Side-chain replacements in a minibinder against an HPt domain-containing protein

The target was an HPt domain-containing protein from Gammaproteobacteria.

Target sequence: MEKKPSDLPIIDKNIDKIFTKDSNKVLKELLGLFIQETPKLQTEINLAFREKQQQKLEELLHKLQGSCSYCGWLRLKASIVALENTTAKHNYSKKLLAQFNLELDMALDKAKEITRM

Starting binder sequence: NPPKEMSPEEVRAFVERYEGDGPRAARILAKSAVASFTNSSVERILALADPGTPFARSLREVYEKKLQ

The two are predicted to dock like this:
């Protein structure tokens, strides 16, 4: 049975267990960068999708996927991969875009919650 | 806490997860890795990572400065 994004935790917090020193500081700094950089990227992704700029969309999604890796955004990463796979076949699914935006908004909310602490 | 000596599997997973980062995240991770891992583990990470990435460049810079 194929695993869906909703079957994953929003964030894998194992990053703060990898580093033996200042782990909470590292996580908060990386989440701070995510909060700072991601809203513009989201706007660019939605525009590229709407205008069917396939190469630009793929570049933007790949860049965001890197941020998901260092922050541990497991659900968001899965939604990005799904969107990449369908747009690579020239299938621009509004359903997958909506799911991506939902997952990104949840990741941003979670990042703000963690960094506020 | 003593520095962590990483297994080969841990080195590979670490590089895969963080090699694609942009320059700001790469510097944060590099400083933390040098502070957290044994010199041997850092050297194995550098040997595996793509040297053209901001991650590998930042890690090498921070690591070499530590050795001075």
């Amino acid at each position: 049975m194929e695993k869906k994004p909703s079957d994953l935790p929003i964030i894998d917090k194992n990053i703060d267990k990898i580093f033996t020193k200042d782990s909470n500081k590292v996580l908060k700094e990386l989440l701070g960068l995510f909060i700072q950089e991601t809203p513009k990227l989201q706007t660019e992704i939605n525009l590229a999708f709407r205008e069917k700029q396939q190469q630009k969309l793929e570049e933007l999604l790949h860049k965001l996927q890197g941020s998901c890796s260092y922050c541990g955004w497991l659900r968001l990463k899965a939604s990005i991969v799904a969107l990449e796979n369908t747009t690579a076949k020239h299938n621009y699914s509004k359903k997958l875009l909506a799911q991506f935006n939902l997952e990104l908004d949840m990741a941003l909310d979670k990042a703000k919650e963690i960094t506020r602490m | 806490n003593p520095p962590k000596e990483m297994s080969p599997e841990e080195v590979r997973a670490f590089v895969e997860r963080y090699e694609g980062d942009g320059p700001r995240a790469a510097r944060i991770l590099a400083k933390s890795a040098v502070a957290s891992f044994t010199n041997s583990s850092v050297e194995r990470i550098l040997a595996l990572a793509d040297p053209g990435t901001p991650f590998a460049r930042s890690l090498r810079e921070v690591y070499e400065k530590k050795l001075q």

All structures and effects on binding described here were computed rather than measured.

The first design changed the binder's Asp21 to Ala, which greatly helped predicted binding. This loop residue lay against the target's Tyr70 both before and after, and the binder's Tyr18 gained a contact with target Phe19. A carboxylate is costly to shield from water, so a small, uncharged side chain probably suited the spot beside the aromatic ring better. Ala21 was carried forward.

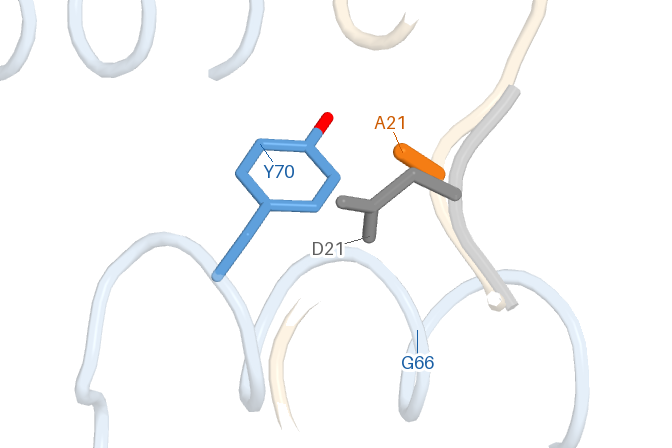
Asp21 to Ala, with the old side chain in gray, the new one in orange, and target Gly66 and Tyr70 in blue. These views use one predicted model apiece and draw its polar contacts as dashes; only those that persist from model to model count as bonds in the text.

The next design combined Ala25 to Phe with Ser36 to Gln, and the result was a large predicted loss relative to the best design so far. Both positions lay in the binder's second helix. Ala25 had touched only target Tyr70, whereas Phe also reached Leu30, Leu33 and Cys71. Gln36 traded serine's hydrogen bonds with target Thr20 for one to the backbone of Lys21. Crowding by the ring or the altered hydrogen bonding could have been responsible.

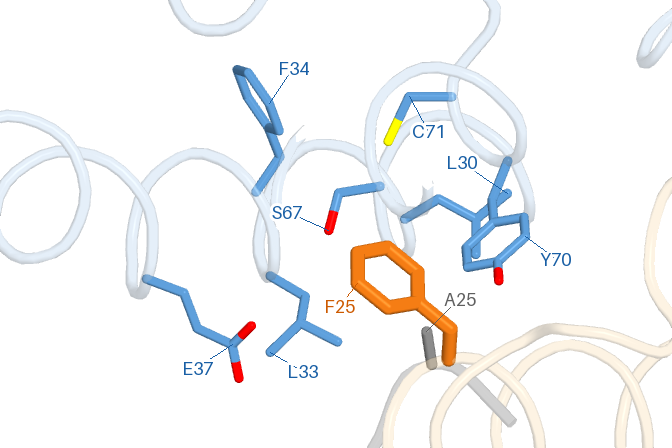
Ala25 to Phe, with target Leu30, Leu33, Phe34, Glu37, Ser67, Tyr70 and Cys71.

With Arg17 to Asn and Leu29 to Met, modelled recognition of the target was poorer. Arg17, in the binder's first helix, had formed a salt bridge with target Asp12, rested against Ile15 and Ile18, and hydrogen-bonded to the backbone of Ser69. The shorter Asn kept none of these interactions. In the second helix, Met29 only grazed target Phe19, where Leu had packed against Phe19 and Leu30. Either loss may have mattered.

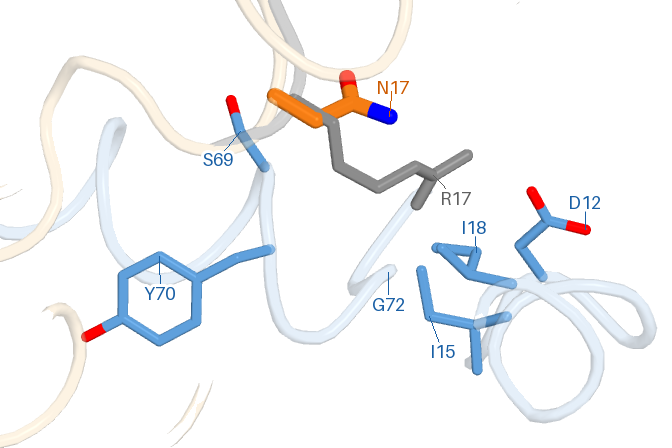
Arg17 to Asn, with target Asp12, Ile15, Ile18, Ser69, Tyr70 and Gly72.

The Ala35 to Tyr design was expected to bind about as strongly as the best design so far. Both side chains, in the second helix, merely brushed the target's Lys21, so the added ring apparently found little to hold on to. Ala35 stayed.

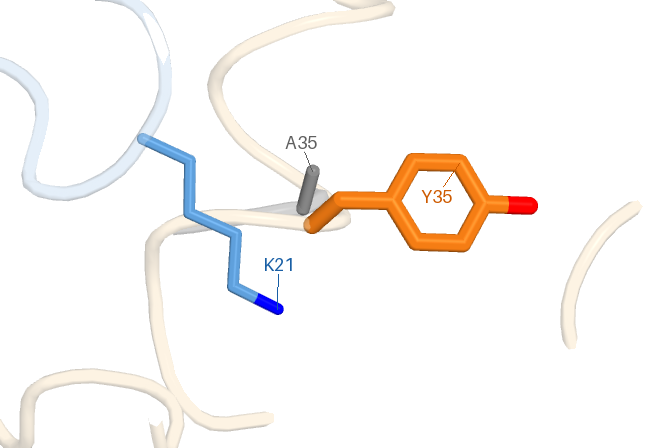
Ala35 to Tyr, with target Lys21.

Binding was next modelled for Arg24 to Phe with Phe37 to Val, which together hurt it badly. In the second helix, Phe24 still lay against target Leu33 but could not reproduce arginine's salt bridge with Glu37 or its hydrogen bond to Gln36. In the loop after that helix, the smaller Val37 gave up the contact with target Phe19. Polar and nonpolar interactions disappeared together, so their costs could not be separated.

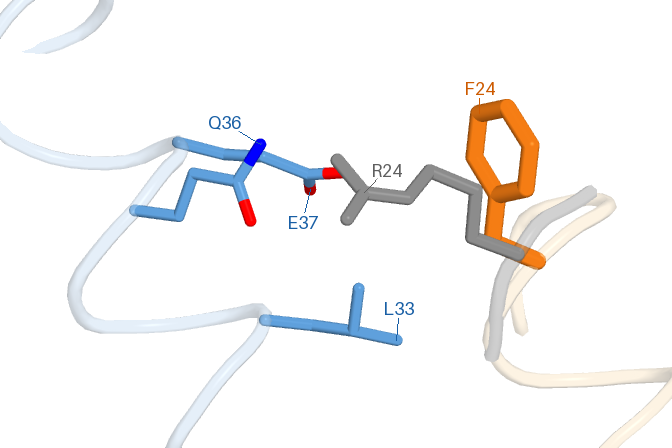
Arg24 to Phe, with target Leu33, Gln36 and Glu37.

For Ser32 to Ala, the result was a gain in predicted binding over the best design so far. This second-helix position kept its contact with target Phe19 and added Val26, while the binder's Ser36 gained a hydrogen bond to the backbone of target Lys21. A methyl group probably suited the two nonpolar neighbors better than a hydroxyl did, and alanine also favors helices. Ala32 was kept alongside Ala21.

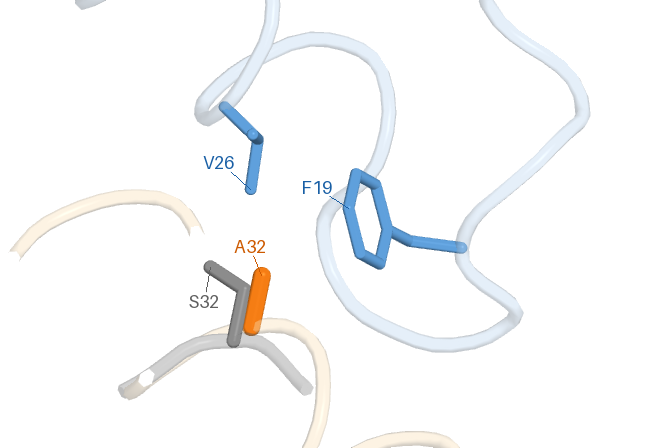
Ser32 to Ala, with target Phe19 and Val26.

In the design carrying Ile28 to Asn and Ala35 to Ile, predicted recognition was much poorer. From the second helix, Ile28 had nestled against target Glu29, Leu30 and Leu33, a patch that polar Asn hardly reached. Ile35 made no lasting contact, and the binder's Ser36 lost interactions with target Thr20 and Lys21. The missing hydrophobic packing at position 28 seemed the likelier cause, though it was not tested alone.

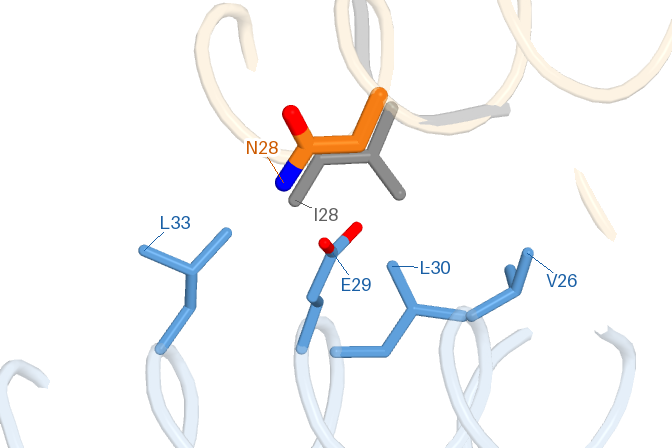
Ile28 to Asn, with target Val26, Glu29, Leu30 and Leu33.

A design with Arg24 to Lys and Leu29 to Ile was predicted to bind more strongly. Lys24 preserved the contact with target Leu33 and the salt bridge with Glu37 but dropped the hydrogen bond to Gln36, which suggested that bond was dispensable. Ile29 stayed against target Leu30 and exchanged Phe19 for Tyr70. Each replacement altered shape while conserving chemistry, and neither could be credited alone. Both were carried forward.

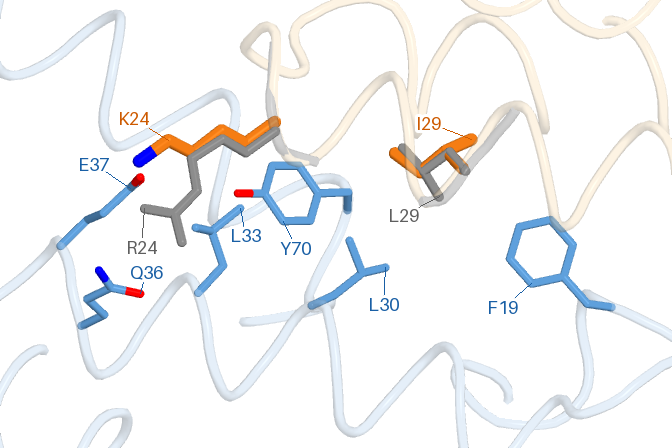
Arg24 to Lys and Leu29 to Ile, with target Phe19, Leu30, Leu33, Gln36, Glu37 and Tyr70.

Changing Ala25 to Pro made little difference to computed binding. Proline retained the contact with target Tyr70 and added Leu33. It often disrupts helices, but this position lay near the start of the second helix, where its ring is more easily accommodated. That may explain the tolerance. Ala25 was retained.

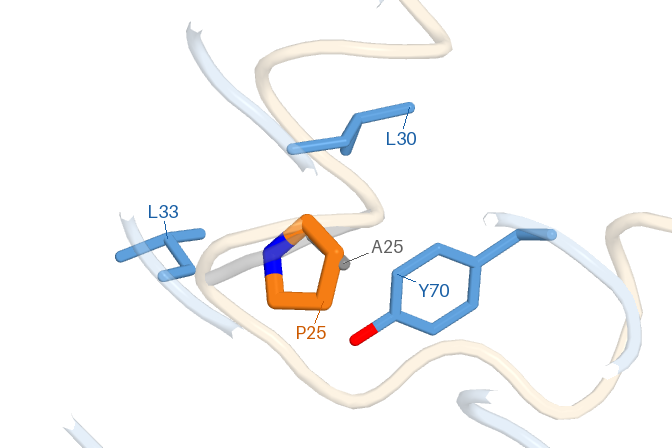
Ala25 to Pro, with target Leu30, Leu33 and Tyr70.

Pairing Arg17 to Glu with Ala32 to Gly gave a large loss in predicted binding. Glu17 lost the salt bridge with target Asp12, whose negative charge it now shared, and only skimmed Ser69 and Tyr70. Gly32 lacked the methyl group that had met target Phe19 and Val26, and glycine also tends to loosen a helix. Both replacements plausibly contributed.

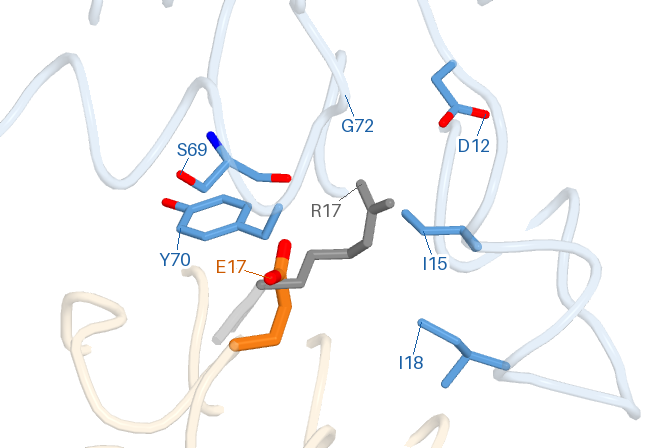
Arg17 to Glu, with target Asp12, Ile15, Ile18, Ser69, Tyr70 and Gly72.

With Ala33 to Val and Ser58 to Thr, modelled recognition roughly equaled that of the best design so far. Position 33, in the second helix, made only glancing contact with target Phe19 either way, and position 58, in the fourth, had no consistent partner. The binder's Arg17 lost its contact with target Ile18 at no evident cost. Neither replacement was kept.

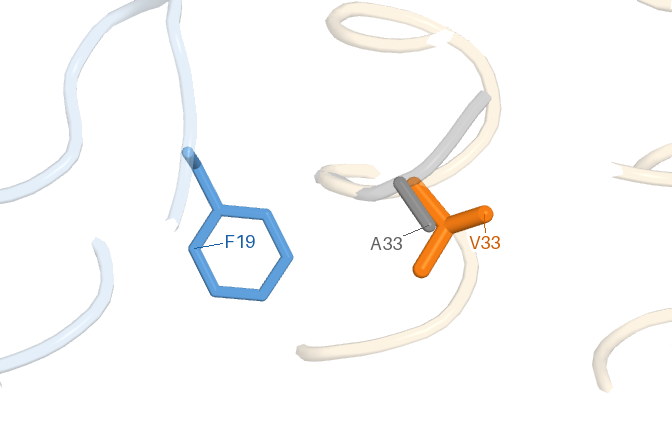
Ala33 to Val, with target Phe19.

The design combining Ala32 to Ser and Phe37 to Tyr was expected to bind less strongly. Ser32 still met target Phe19 and Val26, but brought a hydroxyl back to that nonpolar patch. Tyr37 formed a hydrogen bond to the backbone of target Ile18 in place of phenylalanine's packing against Phe19. This pair alone could not show which added hydroxyl mattered.

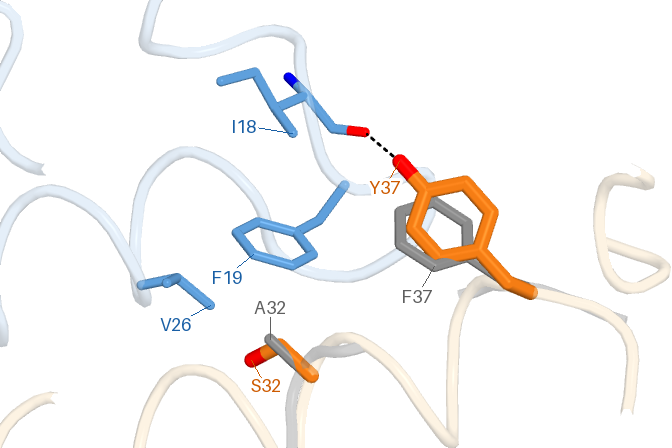
Ala32 to Ser and Phe37 to Tyr, with target Ile18, Phe19 and Val26.

Binding was then computed for Ala21 to Ile, which hurt it severely. Ile still rested on target Tyr70, and the binder's Ile29 even gained a contact with target Phe19, so the contacts did not explain the drop. A bulky, branched side chain may have fitted poorly into the loop or the space beside the ring.

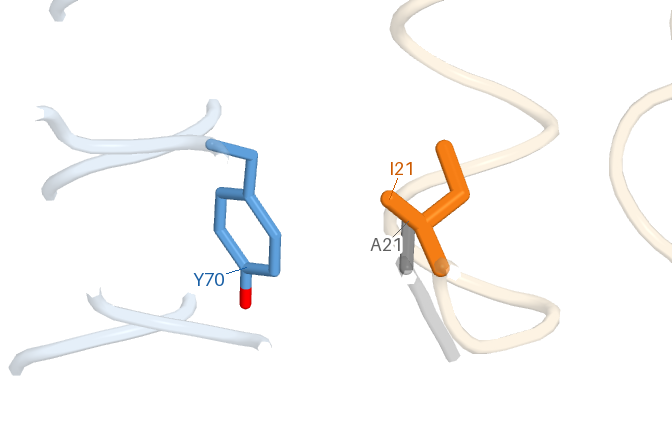
Ala21 to Ile, with target Tyr70.

For Ala32 to Ser on its own, the prediction was a loss relative to the best design so far. Contacts with target Phe19 and Val26 persisted, although the binder's Ser36 no longer packed against target Thr20. This supported a preference for a nonpolar side chain at position 32. It also meant that serine could account for the earlier loss in combination with Tyr37, leaving the tyrosine's own effect uncertain.

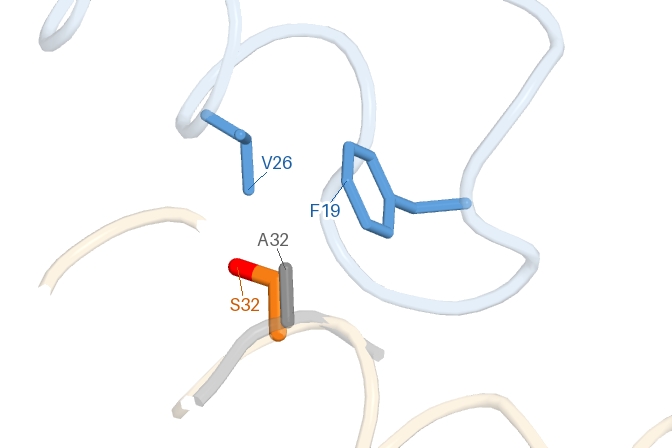
Ala32 to Ser, with target Phe19 and Val26.

In the design with Ile29 to Lys and Phe37 to His, predicted recognition was far poorer, and the binder sat differently on the target. Lys29 left target Leu30 and Tyr70 to lie against Leu102 and form a salt bridge with Asp105, while His37 had no stable partner. Making two hydrophobic positions polar probably undermined the original interface, and the new salt bridge did not compensate.

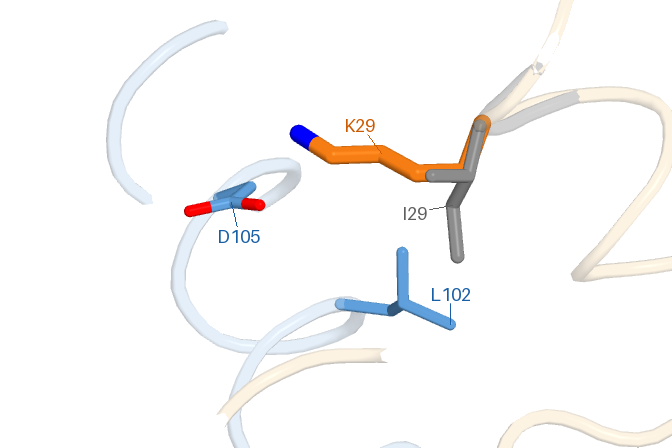
Ile29 to Lys, with the old binder laid onto the new pose and target Leu102 and Asp105 drawn.

The Arg17 to Phe design was predicted to bind much less strongly. Phe preserved the packing against target Ile15 and Ile18 but lost the salt bridge with Asp12 and the hydrogen bond to Ser69. The binder's Ser36 also lost interactions with target Thr20 and Lys21. This single replacement suggested that hydrophobic contact was not enough at position 17, and that arginine's charged tip mattered.

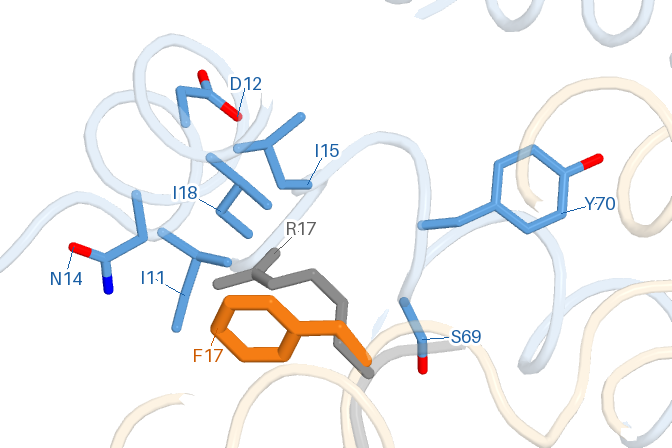
Arg17 to Phe, with target Ile11, Asp12, Asn14, Ile15, Ile18, Ser69 and Tyr70.

Another design joined Arg17 to Glu with Ile29 to Met, which sharply reduced predicted binding. Glu17 found a hydrogen bond to target Ser69 and a salt bridge with Lys77, but abandoned Asp12, Ile15 and Ile18. Met29 kept target Leu30 and Tyr70 and added Phe19, which the binder's Tyr18 lost. Given the previous design, removing arginine was the likelier cause, though methionine could have contributed.

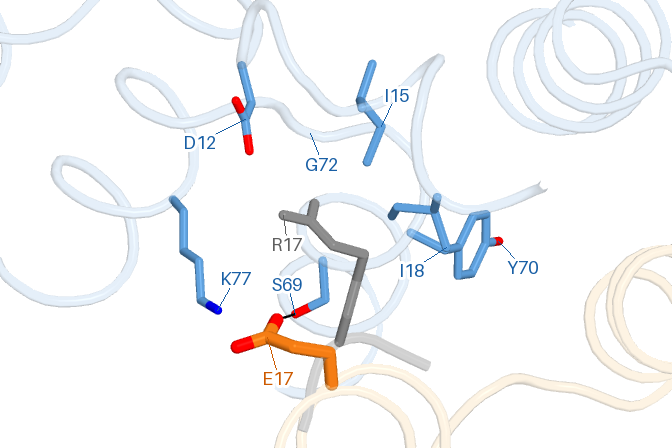
Arg17 to Glu, with target Asp12, Ile15, Ile18, Ser69, Tyr70, Gly72 and Lys77.

For Ala21 to Met with Ala35 to Asp, the result was a large loss in computed binding. Met21 remained against target Tyr70, and Asp35 made a backbone hydrogen bond to target Lys21. Contact with target Phe19 passed from the binder's Tyr18 to its Ile29. These shifts offered no clear explanation, but excess bulk at position 21 would fit the isoleucine result. The new charge at position 35 might also have played a part.

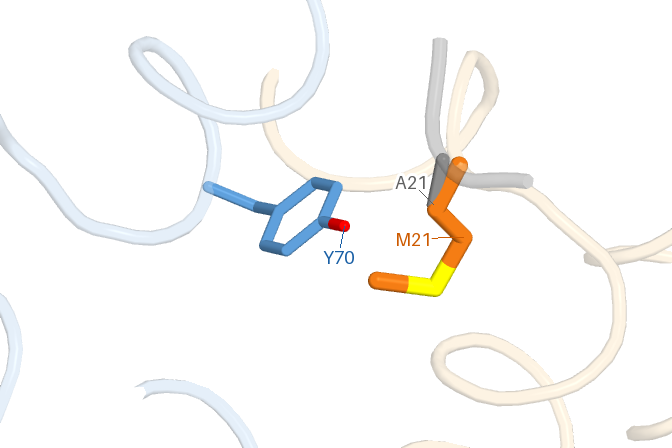
Ala21 to Met, with target Tyr70.

With Arg17 to Trp and Ile29 to Val, modelled recognition was much poorer than in the best design so far. Trp17 lay against target Asp12 and Ile15, and its backbone hydrogen-bonded to that of Tyr70, but it could not form a salt bridge. The shorter Val29 held target Leu30 and lost Tyr70. The missing charge and reduced packing may both have counted.

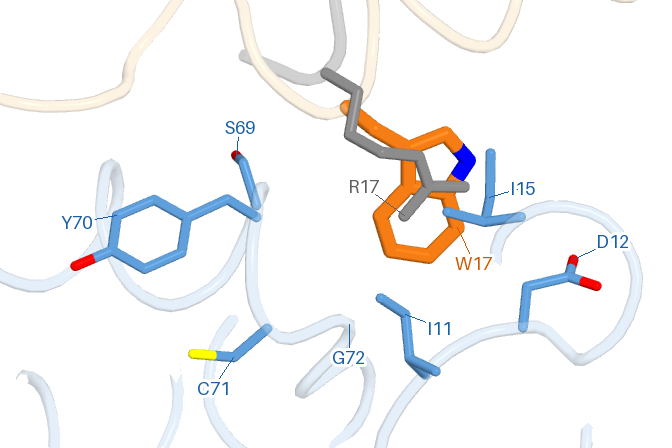
Arg17 to Trp, with target Ile11, Asp12, Ile15, Ser69, Tyr70, Cys71 and Gly72.

The best design overall carried Asp21 to Ala, Arg24 to Lys, Leu29 to Ile and Ser32 to Ala. It ranked far above the starting design in predicted binding, and its interface was modelled with confidence.

Final binder sequence: NPPKEMSPEEVRAFVERYEGAGPKAARIIAKAAVASFTNSSVERILALADPGTPFARSLREVYEKKLQ

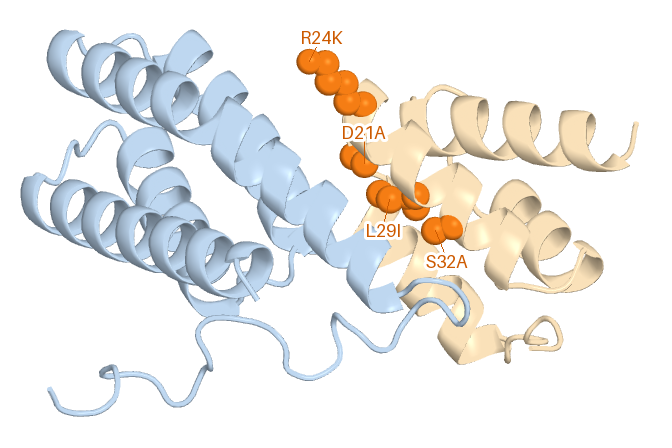
The whole final complex, with the target in pale blue, the binder in pale orange, and side chains that differ from the start as orange spheres.

The predictions favored a binder with a hydrophobic face flanked by positive charges. The binder's Phe14, Tyr18 and Phe37 gathered around target Phe19, with the first two also covering Ile18, while its Ile28 and Ile29 met target Leu30. Arg17 paired with target Asp12, and every design lacking that arginine fared worse. At position 24, either Lys or Arg supplied a salt bridge to target Glu37. Ser36 added hydrogen bonds to the target's backbone at Thr20 and Lys21.

Small, nonpolar side chains were favored elsewhere: Ala21 against target Tyr70, Ala or Pro at position 25 beside the same ring, and Ala32 against target Phe19 and Val26. Binder positions 33, 35 and 58 offered no evident gain. The predictions argued against bulk or negative charge at position 21, serine at 32, and removal of Arg17. Less directly, through paired replacements, they also discouraged an aromatic ring at 24 or 25, polar residues at 28 or 29, glycine at 32, and a smaller side chain at 37.